Predicted effects of mutations in a minibinder against a Nocardia beta-sandwich protein

The target is the LtfC/p132/Gp6 beta-sandwich domain-containing protein from Nocardia, possibly a single domain of it: MTTPLGWEPSRRPLVLSVGANFTHSIKSATSAFPAGISAWIEIRDSTSTTVLDTWNATNISTTSVDWIVAAAAAAAIPTGARYRLYVTIPTSPATTFEWFYGQVVRKQ

The starting design is a minibinder of 72 residues: SEEVYEAAKKLIEELKKEGVYTPADFDDFTVVPYPGKYALLGIKGPNVTIAPPLKNPTKEEIKKAIKEIKKN

In silico complex, binder last:
């Protein structure tokens, strides 16, 4: 198979649990994230056409980018939803990458 | 750049087959873009741990990154 052009984001499910917050962390093992890093998750409909919600990282430290999304917001996500996770690295100009994408999967 | 990305993914699969990490250690290991570089990620449940970005990751550099992330 041929090598794709551009950058291929990593496909994996985003897991929601009944009655629970959505939590997720991106941590640096040995070095600090660049100052000004930002990240967010777009929750989209089943065709990935309409953005249903946007979950900005709730905490960004020098070594961690964290989400703690309210259980009510997580519960509101409809069956068949999809997501995309973006990270902006504060270069000049700033560079935005899609790191992850996939389906929202609800464990009940 | 896409050639380096695909080569890194292939090397990660080789290291997995060689037992450098197991599903008990991580759900997956992958690579993501970084300006002019590539960042290696270890994924386990709600946690993703990133190693310092590498310009042209070699098999030995990827192996080292996996071991560092595995140790926390």
């Amino acid at each position: 198979m041929t090598t794709p052009l551009g950058w291929e984001p990593s496909r994996r499910p985003l897991v929601l649990s009944v009655g629970a917050n959505f939590t997720h962390s991106i941590k640096s093992a040995t070095s600090a994230f660049p100052a000004g890093i930002s990240a967010w998750i777009e929750i989209r409909d089943s065709t990935s056409t309409t953005v249903l919600d946007t979950w900005n990282a709730t905490n960004i430290s020098t070594t961690s980018v964290d989400w703690i999304v309210a259980a009510a917001a997580a519960a509101a996500i409809p069956t068949g939803a999809r997501y995309r996770l973006y990270v902006t690295i504060p270069t000049s100009p700033a560079t935005t990458f899609e790191w992850f994408y996939g389906q929202v999967v609800r464990k009940q | 750049s896409e050639e380096v990305y695909e080569a890194a993914k292939k090397l990660i699969e080789e290291l997995k087959k060689e037992g450098v990490y197991t599903p008990a250690d991580f759900d997956d290991f992958t690579v993501v873009p970084y300006p002019g570089k590539y960042a290696l990620l270890g994924i386990k449940g709600p946690n993703v741990t990133i190693a310092p970005p590498l310009k042209n990751p070699t098999k030995e550099e990827i192996k080292k990154a996996i071991k560092e992330i595995k140790k926390n």

The site on the target takes in the strand from T23 to S28, the loop following it, the N-terminal stretch around W7 and R12, and strand residues including I89, F97, W99 and F100. All structures and binding outcomes here are computed by a model, and none is measured.

Each trial mutates the parent, meaning the best design so far, and a variant replaces it only if predicted to bind better. Residues belong to the binder unless labelled as the target's.

Trial 1 makes E2S/E6D/V32S/Y38F in the first helix and first two strands. The model cannot place the starting design reliably, so the old residues have no known partners. Predicted affinity falls. The variant's position is also uncertain, leaving no contacts to explain the drop.

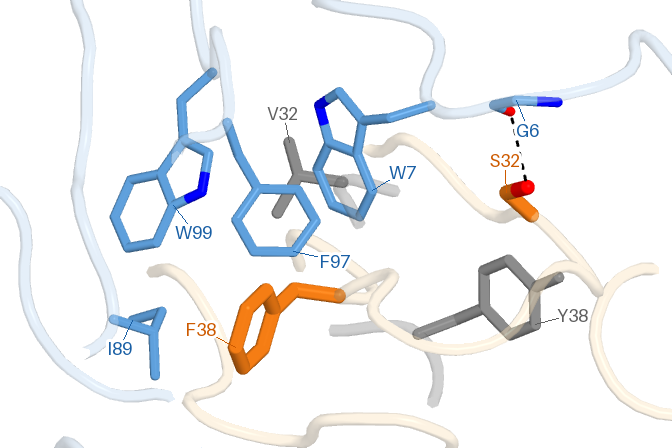
Y38F and V32S with target W7, F97 and W99, showing old side chains in gray, new ones in orange and target residues in blue. Here and below, any dashes link polar atoms that lie close in one sampled model; the text goes by what most predictions agree on, which may be fewer bonds.

Trial 2 applies Y34W/V48D/T49I/I69L to the first strand, third strand and second helix of the same unplaced parent. Predicted binding is greatly improved, and this becomes the parent. W34 rests against target P34, I89 and W99. D48 forms a salt bridge with target R12, hydrogen-bonds to target H24, touches target I26 and pairs its backbone with target S25 and K27. I49 meets target A29, which L69 only grazes. Strand pairing flanked by charge and aromatic contacts probably fixes the orientation, though no single mutation can be credited.

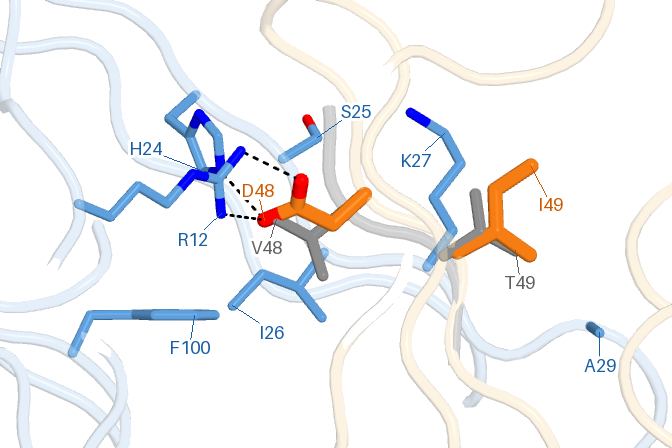
V48D and T49I with target R12, H24, S25, I26, K27 and A29.

Trial 3 tests Y21F/A39V, in a loop and the second strand, where neither residue consistently reaches the target. Predicted binding is essentially unchanged, and the parent stays. The new residues also stay off the interface. Y38 gains contact with target W7 while E2 and Y5 lose theirs, and Y5 also loses its hydrogen bond to the target E8 backbone.

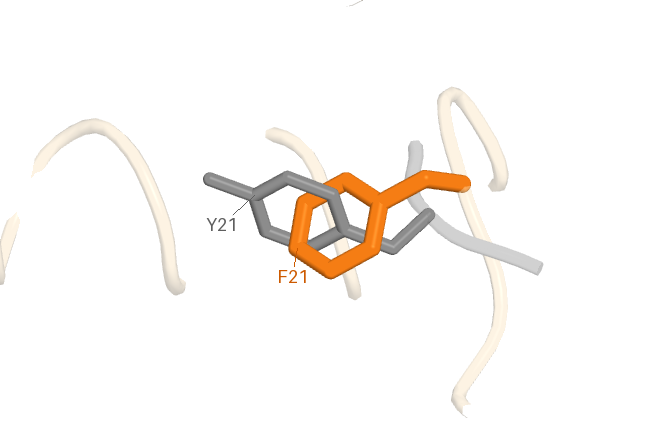
Y21F, with the old binder overlaid on the new pose and no target residue near enough to draw.

Trial 4 brings Y5Q/I50V/L54F. Helix residue Y5 touches target W7 and bonds to the target E8 backbone. I50, in the third strand, contacts target I26, S28, F33 and W99, while loop residue L54 has no regular partner. Predicted affinity rises, giving a new parent. Q5 hydrogen-bonds to target S10, and S1 takes over at target W7 and E8. V50 keeps its backbone pairing with target K27 and A29 and its contact with target W99, and F54 stays clear. The rearranged N-terminus or the smaller strand residue may be responsible.

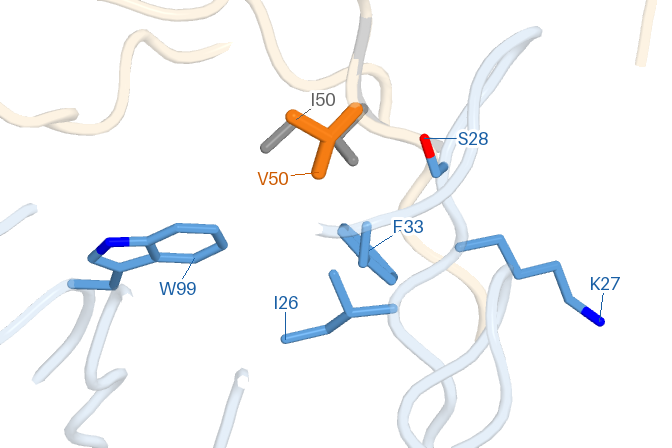
I50V with target I26, K27, S28, F33 and W99.

Trial 5 combines V31T/L41M/P46F/N47S. Strand residues V31 and L41 lie against target W7 and target W99 and F100, respectively. The P46 backbone bonds to target H24 and S25, and N47 brushes target S25 and K27. The variant is much less likely to bind, by the model, and loses its defined position. Altering the hydrophobic face and the entry to the paired strand together may be too disruptive.

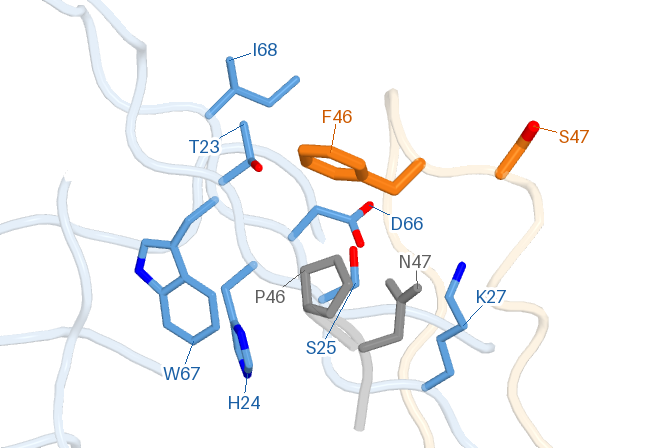
P46F and N47S overlaid on the parent's pose, near target H24, S25 and K27.

Trial 6 introduces Q5Y/W34V/I49T/N72Q. Q5 bonds to target S10, W34 meets target P34, I89 and W99, and both I49 and the terminal N72 touch target A29. Predicted affinity falls sharply, with no reliable complex. Valine offers far less surface than tryptophan, a plausible cause, although Y5 and T49 also undo earlier changes.

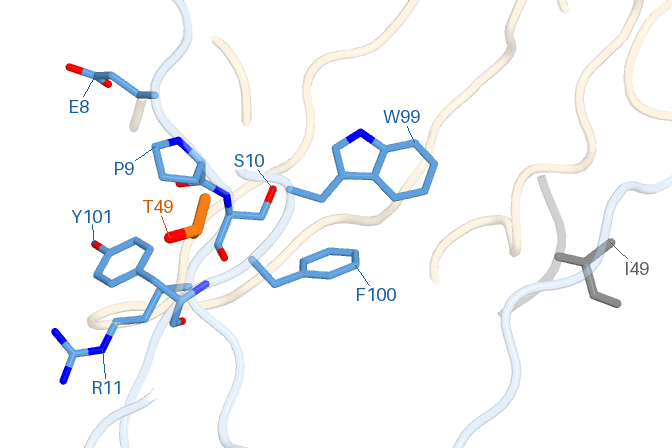
I49T overlaid on the parent's pose, with target S10, W99 and F100 among the residues drawn.

In trial 7, the mutations are E3D/T30D/P33N/D48N. E3 hydrogen-bonds to target T3, and T30 bonds to target S10 beside target F100. P33 sits against target W7, F97 and W99, while D48 holds the salt bridge. The set is predicted to impair binding severely, and the binder's placement becomes uncertain. Asparagine cannot supply the charge at 48, and more polar groups at 30 and 33 probably suit their aromatic neighbours poorly.

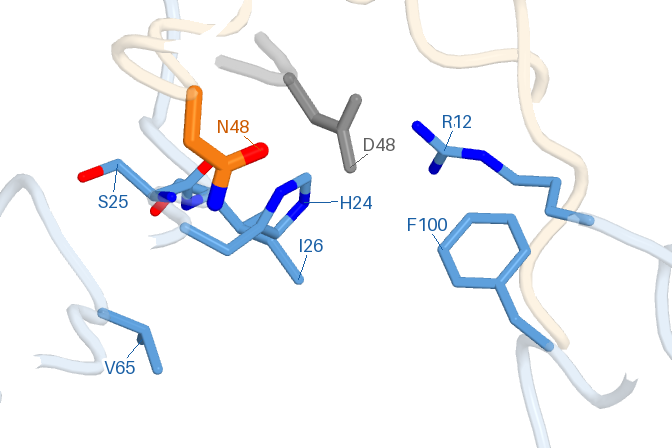
D48N overlaid on the parent's pose, near target R12, H24 and I26.

Trial 8 changes the N-terminus with S1W/E2K. S1 touches target W7 and E8 and bonds to the latter's backbone, while E2 lies near the like charge of target E8. Predicted binding is strongly reduced. W1 meets target G6 and W7 without that hydrogen bond, K2 only skims target P4 and E8, and Q5 switches from target S10 to the target E8 backbone. Any relief of charge repulsion seems outweighed by disturbing the terminus.

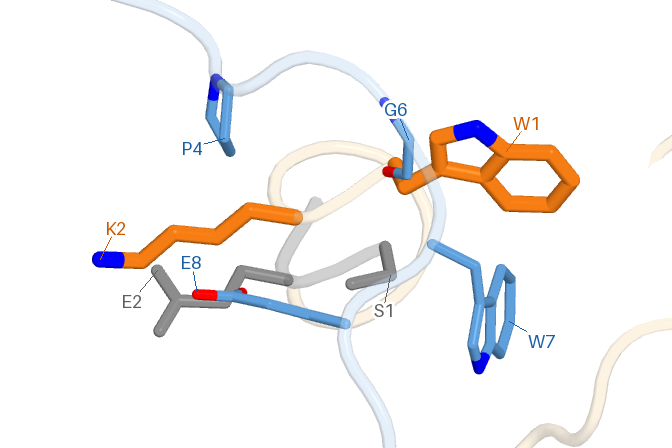
S1W and E2K with target P4, G6, W7 and E8.

Trial 9 puts D48Y/I49Y/V50Y into the third strand, whose side chains engage target R12, H24, I26, A29 and W99. Predicted affinity falls steeply. The tyrosines find contacts and keep their backbone pairing, but position 48 loses its salt bridge and its hydrogen bond to target H24. Y50 trades target W99 for target S28 and F33, and P46 unpairs from target S25. Although D28 now bridges to target R12, bulk appears a poor substitute for the earlier fit.

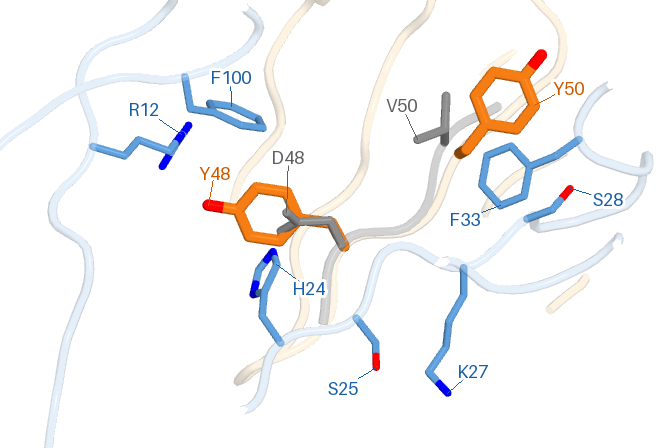
D48Y and V50Y with target R12, H24, K27, S28 and F33.

Trial 10 pairs Y38L/D48E, replacing a second-strand contact with target W7 and the partner of target R12 and H24. The model finds this variant far less likely to bind and cannot settle on a placement. Glutamate keeps the charge but is longer, so reach may matter at 48. Losing the ring at 38 could equally be the cause.

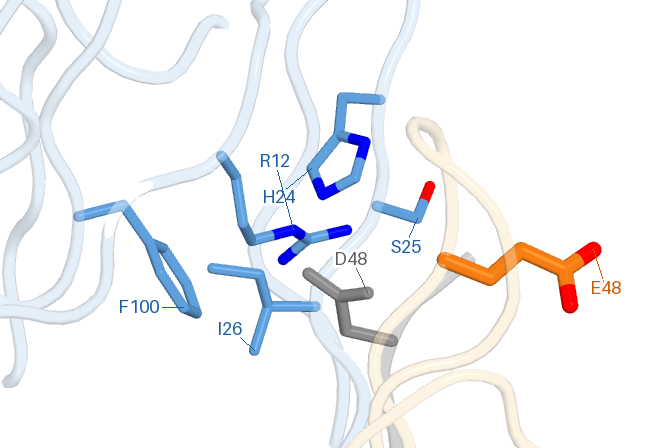
D48E overlaid on the parent's pose, near target R12, H24 and I26.

Trial 11 makes W34S/I43F/E68R. W34 covers target P34, I89 and W99, second-strand I43 leans on target R12, and helix residue E68 hydrogen-bonds to target T30. Predicted binding is heavily reduced, with no trustworthy complex. As in trial 6, a smaller residue at 34 accompanies the loss, suggesting that this hydrophobic patch favors a large ring.

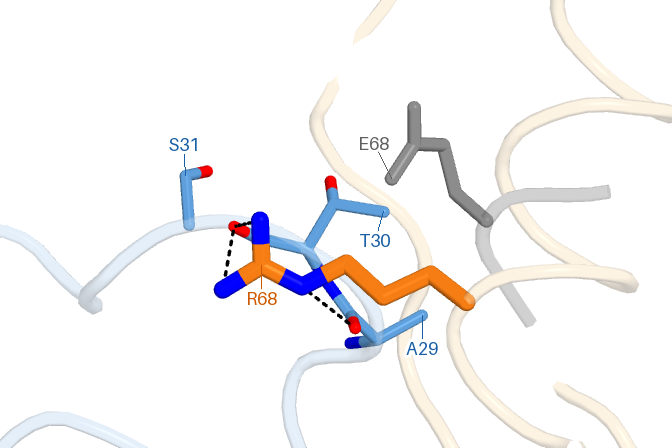
E68R with target A29, T30 and S31.

Trial 12 tests V32I/Y38L/A51S. V32 nestles against target W99 and F100, Y38 meets target W7, and loop residue A51 lightly touches target A29. These mutations are predicted to impair binding greatly, and the binding mode is unresolved. Y38L recurs from trial 10, hinting that its ring matters, though isoleucine might also crowd position 32.

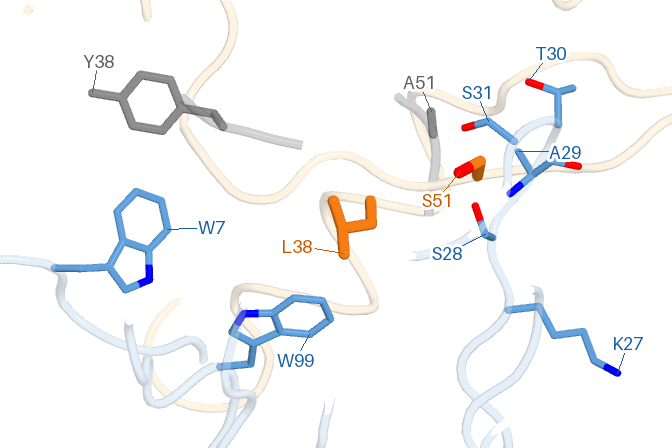
A51S and Y38L overlaid on the parent's pose, near target W7, A29 and T30.

Trial 13 applies T30L/V32I/I43P/P46S, at residues contacting target S10, W99, F100, R12, H24 and S25. Predicted affinity falls a long way, and the model cannot position the binder with confidence. Leucine lacks the hydroxyl of T30, and proline at 43 removes a backbone hydrogen-bond donor, which may distort the binder's own sheet.

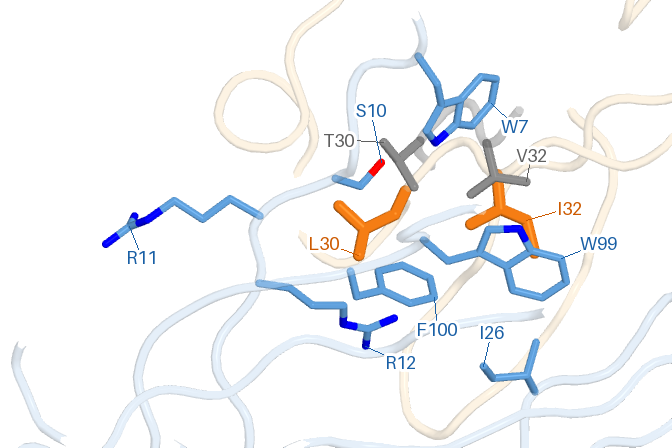
V32I and T30L with target S10, W99 and F100.

Trial 14 tries V31A/V50I, where the valines touch target W7 and W99, respectively. Predicted binding is much reduced. A31 scarcely reaches target W7 and S10, and S1 loses its hold on target W7 and E8. I50 keeps its backbone pairing and adds target S28 and F33. Since an earlier parent accommodated I50, the loosening around target W7 is the likelier explanation.

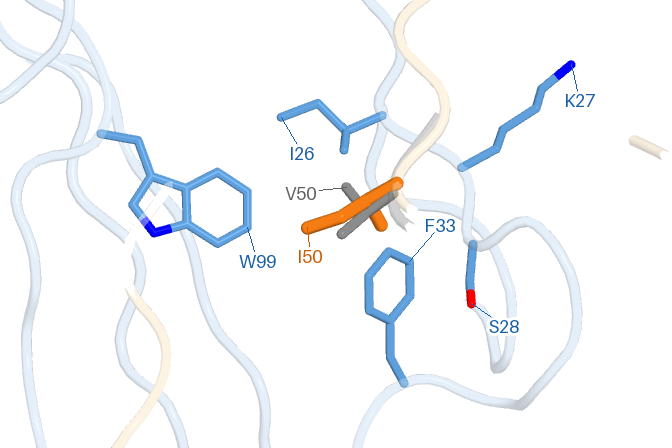
V50I with target I26, K27, S28, F33 and W99.

Trial 15 introduces V32M/Y38M/N47K. V32 and Y38 contact the target's aromatic patch, while N47 sits at the fringe of target S25 and K27. By the model, binding is far less likely, and no dependable complex forms. Flexible methionines may fit the rings less well, and the new lysine could be repelled by target K27.

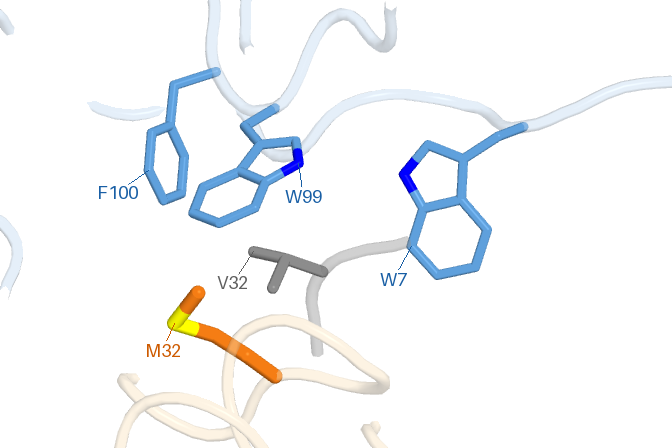
V32M overlaid on the parent's pose, with target W7, W99 and F100.

Trial 16 makes D48V/V50I, restoring starting residues at the contacts with target R12, H24 and W99. Predicted affinity falls drastically, and the binder has no settled position. Other designs with I50 stay in place, which points to D48V. Valine can form neither the salt bridge nor a side-chain hydrogen bond.

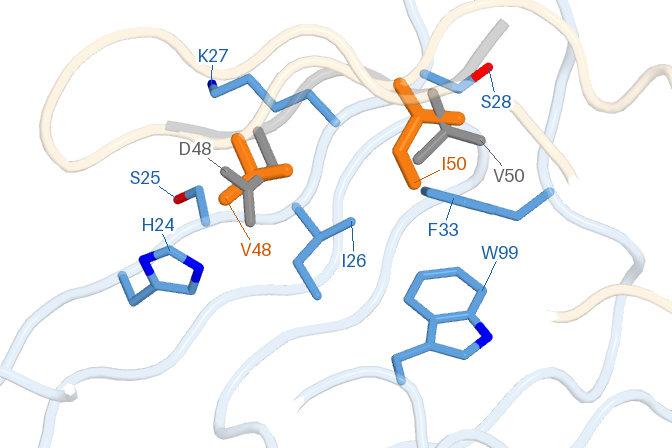
D48V and V50I with target H24, I26, K27 and W99.

Trial 17 places an alanine in each helix with L11A/E68A. L11 makes no lasting target contact, while E68 touches and hydrogen-bonds to target T30. The pair is predicted to improve binding, and the variant becomes the parent. A11 stays away from the target, A68 just grazes target A29 and T30, and N72 loses its hydrogen bond to the target A29 backbone. The contacts do not explain the gain, though alanine's preference for helices may contribute.

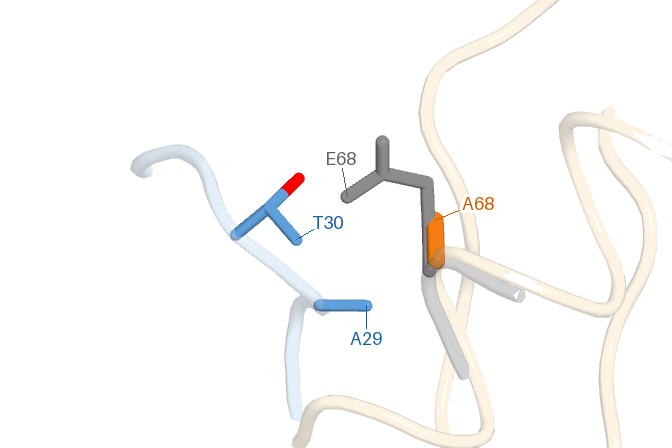
E68A with target A29 and T30.

Trial 18 tests S1V/P52N. S1 engages target W7 and E8, and loop residue P52 lies lightly against target A29, T30 and S31. Predicted binding is sharply reduced, and the placement is no longer reliable. As in trial 8, a larger, less polar residue at position 1 may fit badly, or losing proline may loosen the loop.

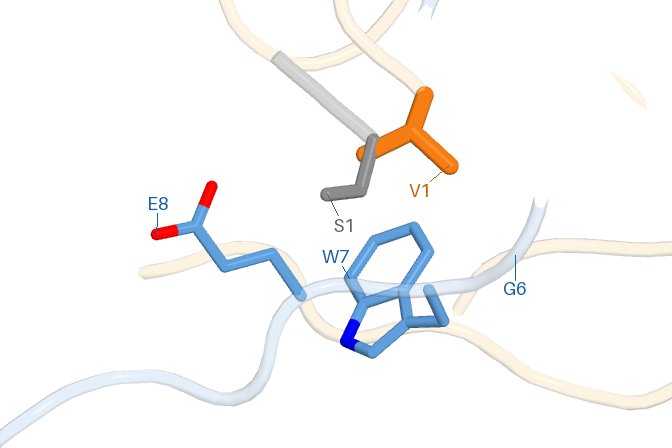
S1V overlaid on the parent's pose, with target G6, W7 and E8.

Trial 19 combines E3M/V31I. E3 touches and hydrogen-bonds to target T3, and V31 rests on target W7. Predicted affinity falls substantially. M3 makes no consistent contact, and I31 leaves target W7 and only brushes target S10, while P52 moves against target T30. Losing the polar contact, the fit at target W7, or both probably accounts for it.

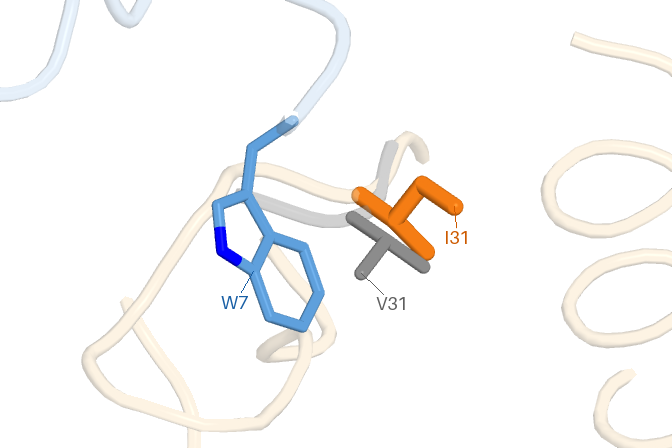
V31I with target W7.

The best design comes from trial 17 and carries Y5Q/L11A/Y34W/V48D/T49I/I50V/L54F/E68A/I69L. Its interface is modelled with confidence, and its predicted binding is far better than the starting design's.

Its sequence is: SEEVQEAAKKAIEELKKEGVYTPADFDDFTVVPWPGKYALLGIKGPNDIVAPPFKNPTKEEIKKAIKALKKN

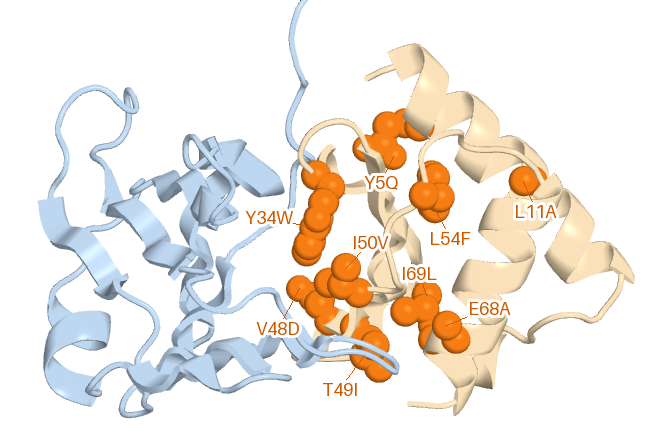
The final complex, with the target in pale blue, the binder in pale orange and side chains that differ from the start as orange spheres.

For this target, the predictions favor a binder that pairs its backbone with target S25, K27 and A29, here through P46, D48 and V50. The preferred side chains are aspartate at 48, with the charge and length to meet target R12 and H24, and compact hydrophobic residues at 49 and 50.

They also favor a close hydrophobic fit to target W7, I89, F97, W99 and F100. Tryptophan at 34 and tyrosine at 38 supply rings, supported by V31, V32, P33, P35 and L41. At the edges, S1, E3 and T30 provide hydrogen bonds to target E8, T3 and S10, respectively, while the bond from position 68 appears dispensable.

The changes to avoid, by the model, are replacing D48, shrinking W34, removing the ring at 38, resizing V31 or V32, and adding bulk to the paired strand or position 1. Because every trial changed several residues together, these preferences for individual positions remain inferences.